Scientist: The target is a viral endonuclease: MNKQQKIELTQRKELQSDGWHVSQAQSIKSNDGFTNESMQHLVAKLSAAMCLSEIGYRINTEVAHKNGHAEIDLLAYGCADRLTYAVEIETDPDKKRMKEKRCKYLTEHIDDMLVIDLNDMPENMIAAQSFIERELNVCQASR

The starting design is a 74-residue minibinder: SREEIARLRREKDLFWPKFYIIIFLRELAGDDAQEVAEELLDYLSAKDEDNRELYDFLEEFVDENGNFDAEKLR

Modelled complex:
């Protein structure tokens, strides 16, 4: 097993010890089927997943906690020398709700939560991708 | 050809949406791929010219019966 695979395995086990249902595979899913997820949310989720994958992250979406009361839209882990992020994709985020989500999401092995505000995402797909890349640019920083 | 390469360079900003859409529909959407492709075409039908270019691109993978075939790109 190479160094990258060891990092992914280690971090996956750490996240599982936090109670998160994390898969080894790249996992892009929708709880009620992709046809029941809004296209804007799905576009943002796909763009974020591909952006973070290009940086070097392993991606899981709809990551449930074993206690049943939290679910992360997108979890990015397993990137050497970089932080582990929860990414929340939200149509109408407000500071109070986002603080409540941070309390649920920032377990021992998740370093930070980022919020993508869909109200700021353009309908133009090129502009939307640029918007997502800008919002996730902090993920390229080394520890 | 050099003309195709130059056009792809001009349209490099469209490369990632096109690439991600096809990969997702072919490899990740599973049994949902057909319906997601139809809903994505509807989402892209707005008057935005870049979205219309993506619409026209994705529509090439829909046959005369309305069935999505992501393998046409390979």
């Amino acid at each position: 097993m190479n160094k990258q695979q060891k990092i992914e395995l280690t971090q996956r086990k750490e996240l599982q010890s936090d109670g998160w249902h994390v898969s080894q595979a790249q996992s892009i899913k929708s709880n009620d089927g992709f046809t029941n997820e809004s296209m804007q949310h799905l576009v943002a989720k796909l763009s974020a997943a591909m952006c973070l994958s290009e940086i070097g992250y392993r991606i899981n979406t709809e990551v449930a906690h074993k206690n049943g009361h939290a679910e992360i839209d997108l979890l990015a882990y397993g990137c050497a020398d970089r932080l582990t992020y929860a990414v929340e994709i939200e149509t109408d985020p407000d500071k109070k709700r986002m603080k409540e989500k941070r309390c649920k999401y920032l377990t021992e092995h998740i370093d930070d939560m980022l919020v993508i505000d869909l109200n700021d995402m353009p309908e133009n797909m090129i502009a939307a991708q640029s918007f997502i890349e800008r919002e996730l640019n902090v993920c390229q920083a080394s520890r | 050809s050099r003309e195709e390469i130059a056009r792809l360079r001009r349209e490099k900003d469209l490369f990632w949406p096109k690439f991600y859409i096809i990969i997702f529909l072919r490899e990740l959407a599973g049994d949902d791929a057909q319906e997601v492709a139809e809903e994505l075409l509807d989402y892209l039908s707005a008057k935005d010219e870049d979205n219309r270019e993506l619409y026209d691109f994705l529509e090439e993978f829909v046959d005369e019966n309305g069935n999505f075939d992501a393998e046409k790109l390979r």

Where do they meet?

Colleague: The binder's three helices cover a largely hydrophobic target surface including F34, M39, L42, V43, L46, M50, M125 and I126, and hydrogen-bond around the target's loop residue N124. All structures and binding effects here are computed, not measured.

Scientist: The first candidate changes binder W16, which lies in helix 1 against target E54. Is W16Y worth synthesizing for tighter binding?

Colleague: No, it is predicted to bind far worse, with no reliable placement on the target. Tyrosine may be too small to replace the broad indole ring.

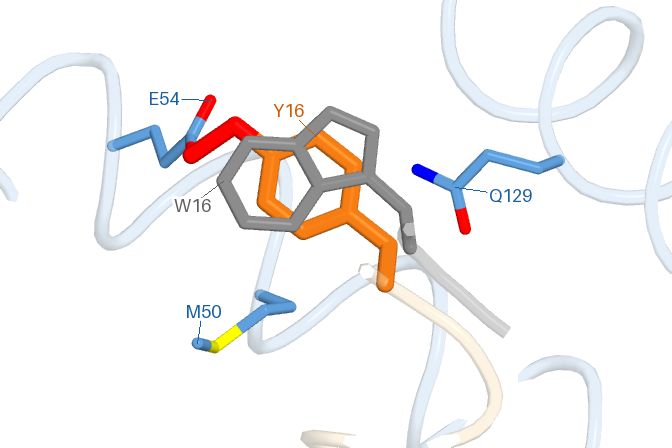
W16Y near target M50, E54 and Q129, with the old side chain gray, the new one orange and target residues blue. Throughout, dashed lines are the polar contacts of just the one model drawn; the text counts only contacts that most of the models share.

Scientist: Suppose W16E replaced that tryptophan beside target E54. Would this become a poorer binder?

Colleague: Yes, a far poorer one in the prediction, and its position is uncertain. Two neighboring carboxylates could repel each other.

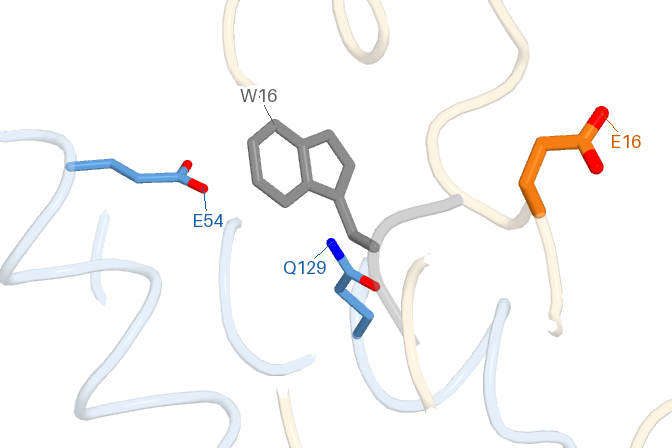
W16E overlaid on the earlier pose, near target E54 and Q129.

Scientist: One turn along, binder Y20 rests on target M50. Is binding enhanced by Y20R?

Colleague: No, predicted binding is greatly diminished. No dependable complex emerges; perhaps arginine's wide guanidinium group fits poorly here.

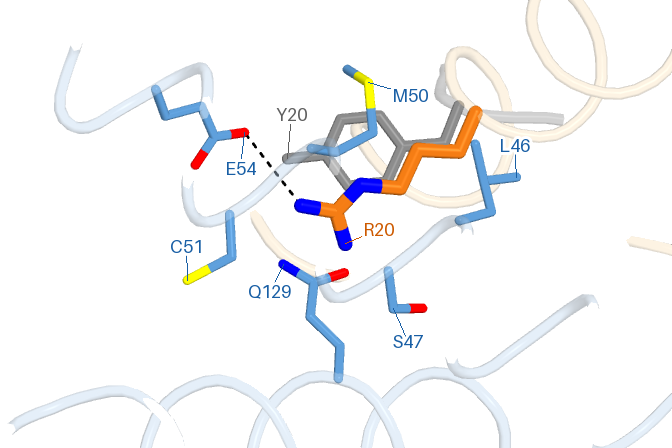
Y20R near target L46, S47, M50 and Q129.

Scientist: In helix 1, F19 has no steady partner, Y20 touches target M50, and F24 touches target F34, L42 and L46. Is F19R/Y20K/F24I likely to be harmful?

Colleague: No, it is predicted to help, and becomes the working design. Binder K20 lies along target L46, S47, M50 and M125, hydrogen-bonding to S47 and Q129. Binder I24 keeps target L42 and L46, R19 grazes target M50, and W16 leaves target E54. Lysine's slender chain and polar tip may suit this mixed surface, but no single change can take the credit.

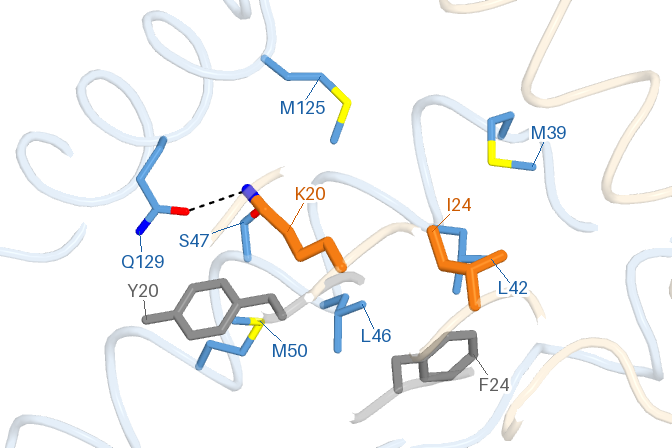
Y20K and F24I near target L42, L46, S47, M50 and Q129.

Scientist: Binder V36, in helix 2, touches target F34. Does V36I bind less well than the working design?

Colleague: Yes, less well, as modelled. Isoleucine still meets target F34, but binder K20 loses target M125. The added bulk may nudge the helices.

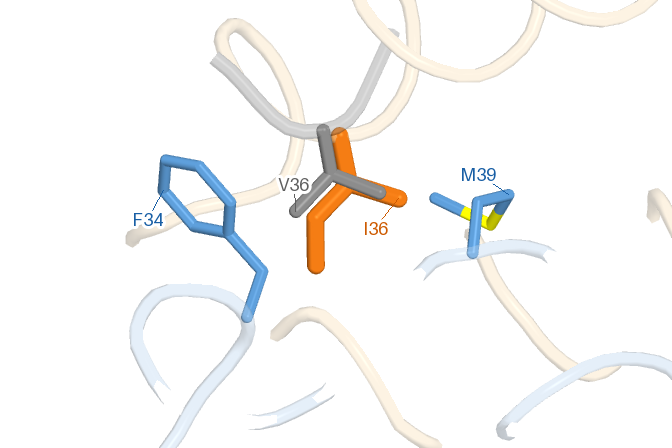
V36I near target F34 and M39.

Scientist: Binder loop residue L28 only brushes target I28, S30, F34 and L42. Is L28R worth making?

Colleague: No, expect much weaker binding, with no well-defined complex. A charge may be costly beside those mostly hydrophobic residues.

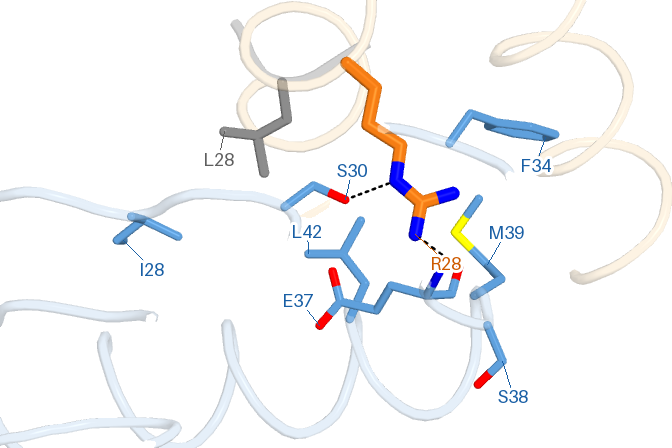
L28R near target I28, S30, F34 and L42.

Scientist: Binder K20 hydrogen-bonds to target S47 and Q129. Y43 in helix 2 covers target M39, Q40, V43 and M125, and L54 in helix 3 also meets that M125. Would K20Y/Y43F/L54M make a poorer binder?

Colleague: Yes, far poorer by prediction, without a trustworthy pose. Losing lysine's hydrogen bonds might matter, but the changes cannot be separated.

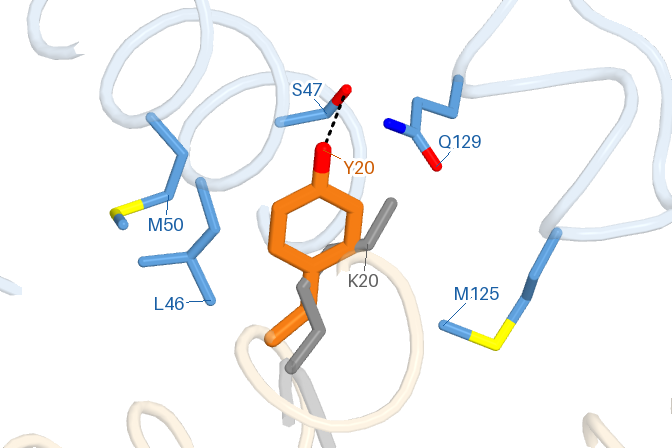
K20Y near target S47, M50 and Q129.

Scientist: Binder R19 and E39 graze target M50 and M39, respectively. D50, in helix 3, hydrogen-bonds to target N124 and touches I126. Does R19G/E39A/D50Y enhance binding?

Colleague: No, computed binding drops sharply and the arrangement is unresolved. Glycine could loosen helix 1, or tyrosine could disrupt the bond to target N124.

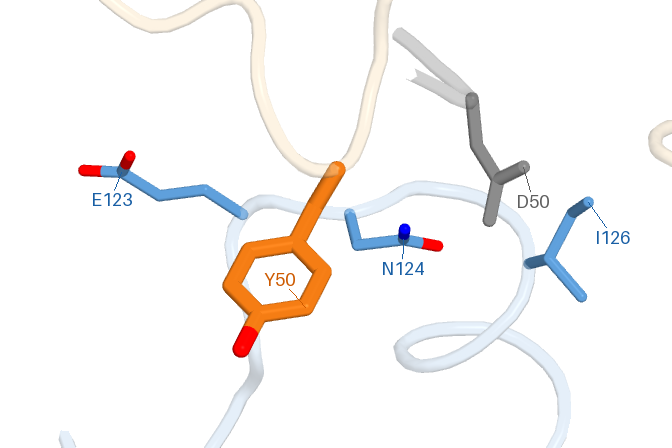
D50Y overlaid on the earlier pose, near target E123, N124 and I126.

Scientist: In helix 1, D13 skims target I126 and P17 sits on target M125. Is D13R/P17Y/D50E, which also alters target N124's partner, likely to hurt?

Colleague: Yes, severe harm is predicted, with no clear docking. All three side chains grow, so crowding is plausible.

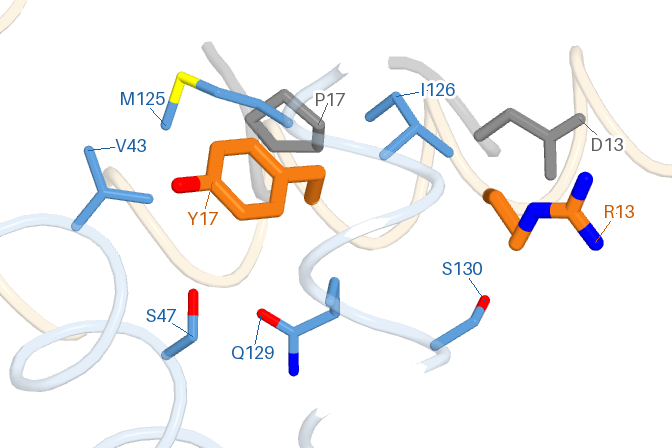
P17Y and D13R near target M125, I126 and Q129.

Scientist: Binder W16 currently touches target M50, while P17 and D50 hold target M125 and N124. Does W16G/P17L/D50L bind less well?

Colleague: Yes, much less well in the model, which cannot place it reliably. Leucine cannot reproduce binder D50's hydrogen bond, and glycine may weaken the helix, though neither effect is isolated.

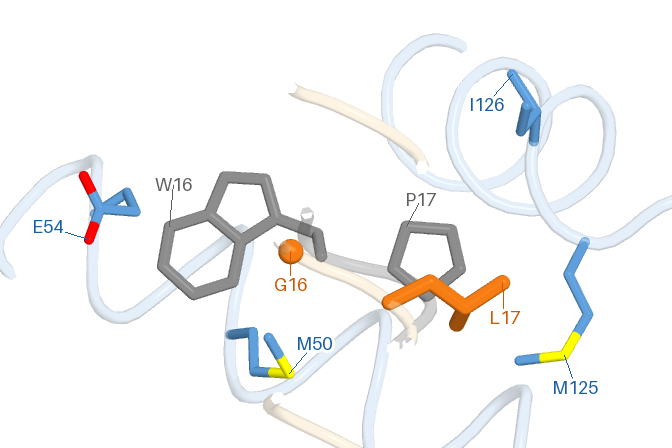
P17L and W16G overlaid on the earlier pose, near target M50, M125 and I126.

Scientist: Is P17L alone, replacing the proline against target M125, worth synthesizing?

Colleague: Yes, it is predicted to bind better, and joins the working design. Leucine reaches target M125, I126 and Q129, and the binder shifts. Its K20 trades target L46 and the S47 hydrogen bond for salt bridges with target E54 and E133. Binder I21 gains target M50 as W16 loses it. Leucine probably offers more hydrophobic surface and a more regular helix than proline.

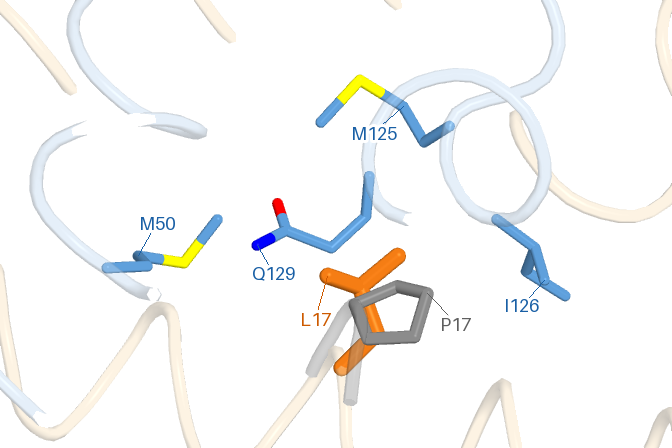
P17L near target M50, M125, I126 and Q129, with the old binder overlaid on the new pose.

Scientist: Binder L14, in helix 1, leans on target I126. With L14I present, would binding be poorer?

Colleague: Yes, the prediction is far poorer. That contact survives, but binder I21, E27 and N51 lose their packing against target M50, Q26 and N124, respectively. Branching nearer the backbone may alter how the helix sits.

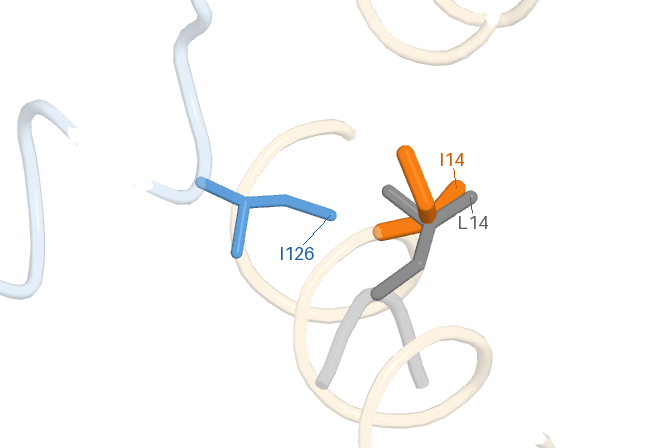
L14I beside target I126.

Scientist: Binder Y43 now covers target M39, Q40 and V43. Is binding enhanced by Y43V?

Colleague: No, it is expected to be greatly diminished, and no convincing pose appears. Valine is probably too short to span that patch.

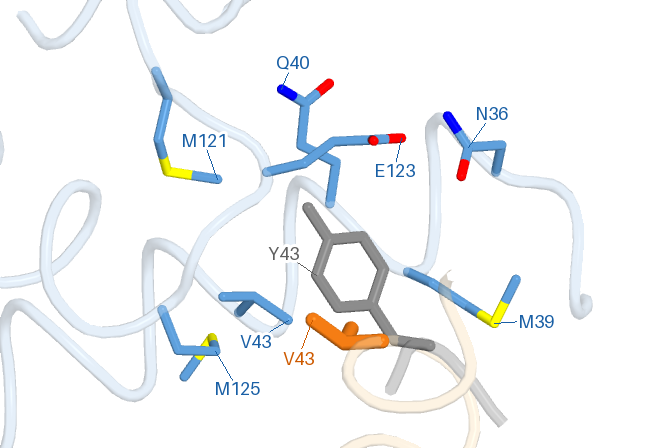
Y43V overlaid on the earlier pose, near target M39, Q40, V43 and E123.

Scientist: Since the shift, binder V36 touches target I28 and L46. Is V36I likely to be harmful in this setting?

Colleague: Yes, it is predicted to hurt. Isoleucine keeps only target L46. Binder L28 gains a backbone hydrogen bond with target I28, but L17, I21 and E27 lose packing against target Q129, M50 and Q26. Again, room seems limited.

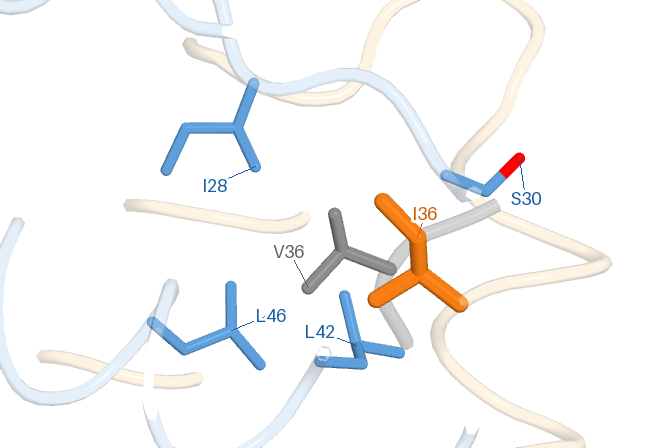
V36I near target I28, S30, L42 and L46.

Scientist: Binder N51, in helix 3, touches target N124 and hydrogen-bonds to the backbone of target E123 and M125. Does N51G bind less well?

Colleague: Yes, far less well as computed, with no settled pose. Glycine has no side-chain amide, so it probably gives up an anchor.

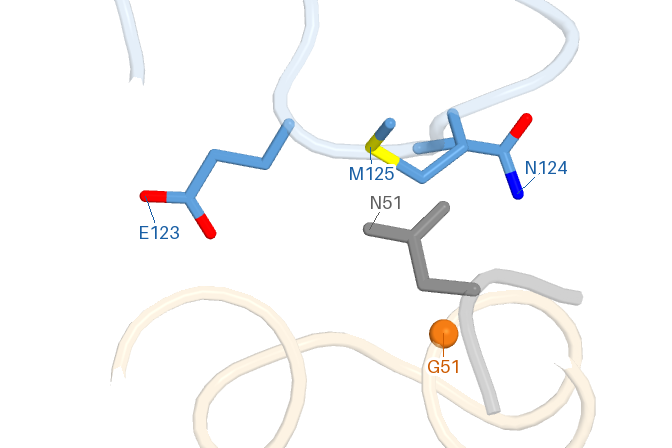
N51G near target E123, N124 and M125.

Scientist: Binder I23, in helix 1, now has no lasting target contact. Is I23K worth making?

Colleague: Yes, tighter binding is predicted, so it is kept. Lysine has no steady partner either. Elsewhere, binder I21 gains target M125, binder D32 forms a salt bridge with target K29, and binder V36 loses target L46. Lysine may suit an exposed position, but its own contacts don't explain the gain.

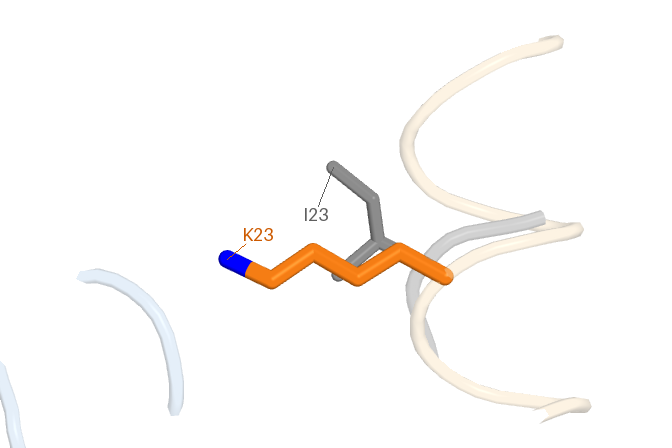
I23K, with no target residue close enough to draw.

Scientist: Binder L54 rests against target M125. Suppose L54F were present. Would it be a poorer binder?

Colleague: Yes, much poorer by prediction, and its placement is doubtful. The rigid ring may not fit where leucine does.

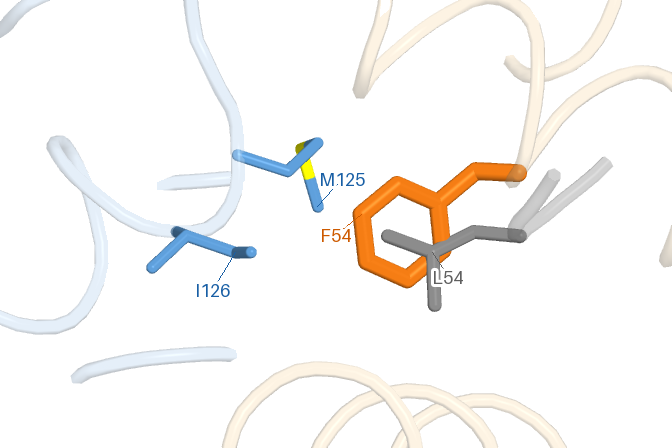
L54F near target M125 and I126.

Scientist: Which design is best overall?

Colleague: The one carrying P17L/F19R/Y20K/I23K/F24I, which has a confidently modelled interface and is predicted to bind far better than the start: SREEIARLRREKDLFWLKRKIIKILRELAGDDAQEVAEELLDYLSAKDEDNRELYDFLEEFVDENGNFDAEKLR

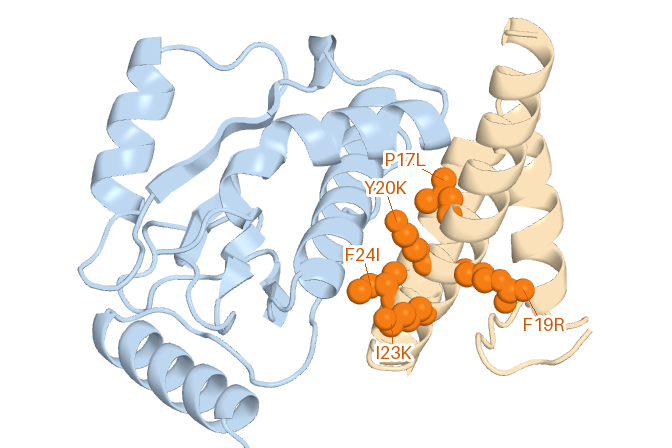
The final complex, with the target pale blue, the binder pale orange and changed side chains as orange spheres.

Scientist: So what does this target want from a binder?

Colleague: The predictions favor aliphatic side chains at the center: binder L14, L17, I21, I24, L40, L44 and L54 together cover target L46, M50, M125 and I126. They favor a large aromatic residue, binder Y43, across target M39, Q40 and V43. Around these, binder K20 pairs with target E54 and E133, binder D32 pairs with target K29, and the short polar D48, D50 and N51 hydrogen-bond to the target's E123 to M125 stretch. Lysine beats isoleucine at binder position 23, off the interface.

In the binder, they argue against isoleucine at 14 or 36, arginine at 20 or 28, valine at 43, glycine at 51 and phenylalanine at 54. Replacing W16 also fares badly, at least before the shift. Shape appears to matter along with hydrophobicity, since even conservative changes can lower predicted binding.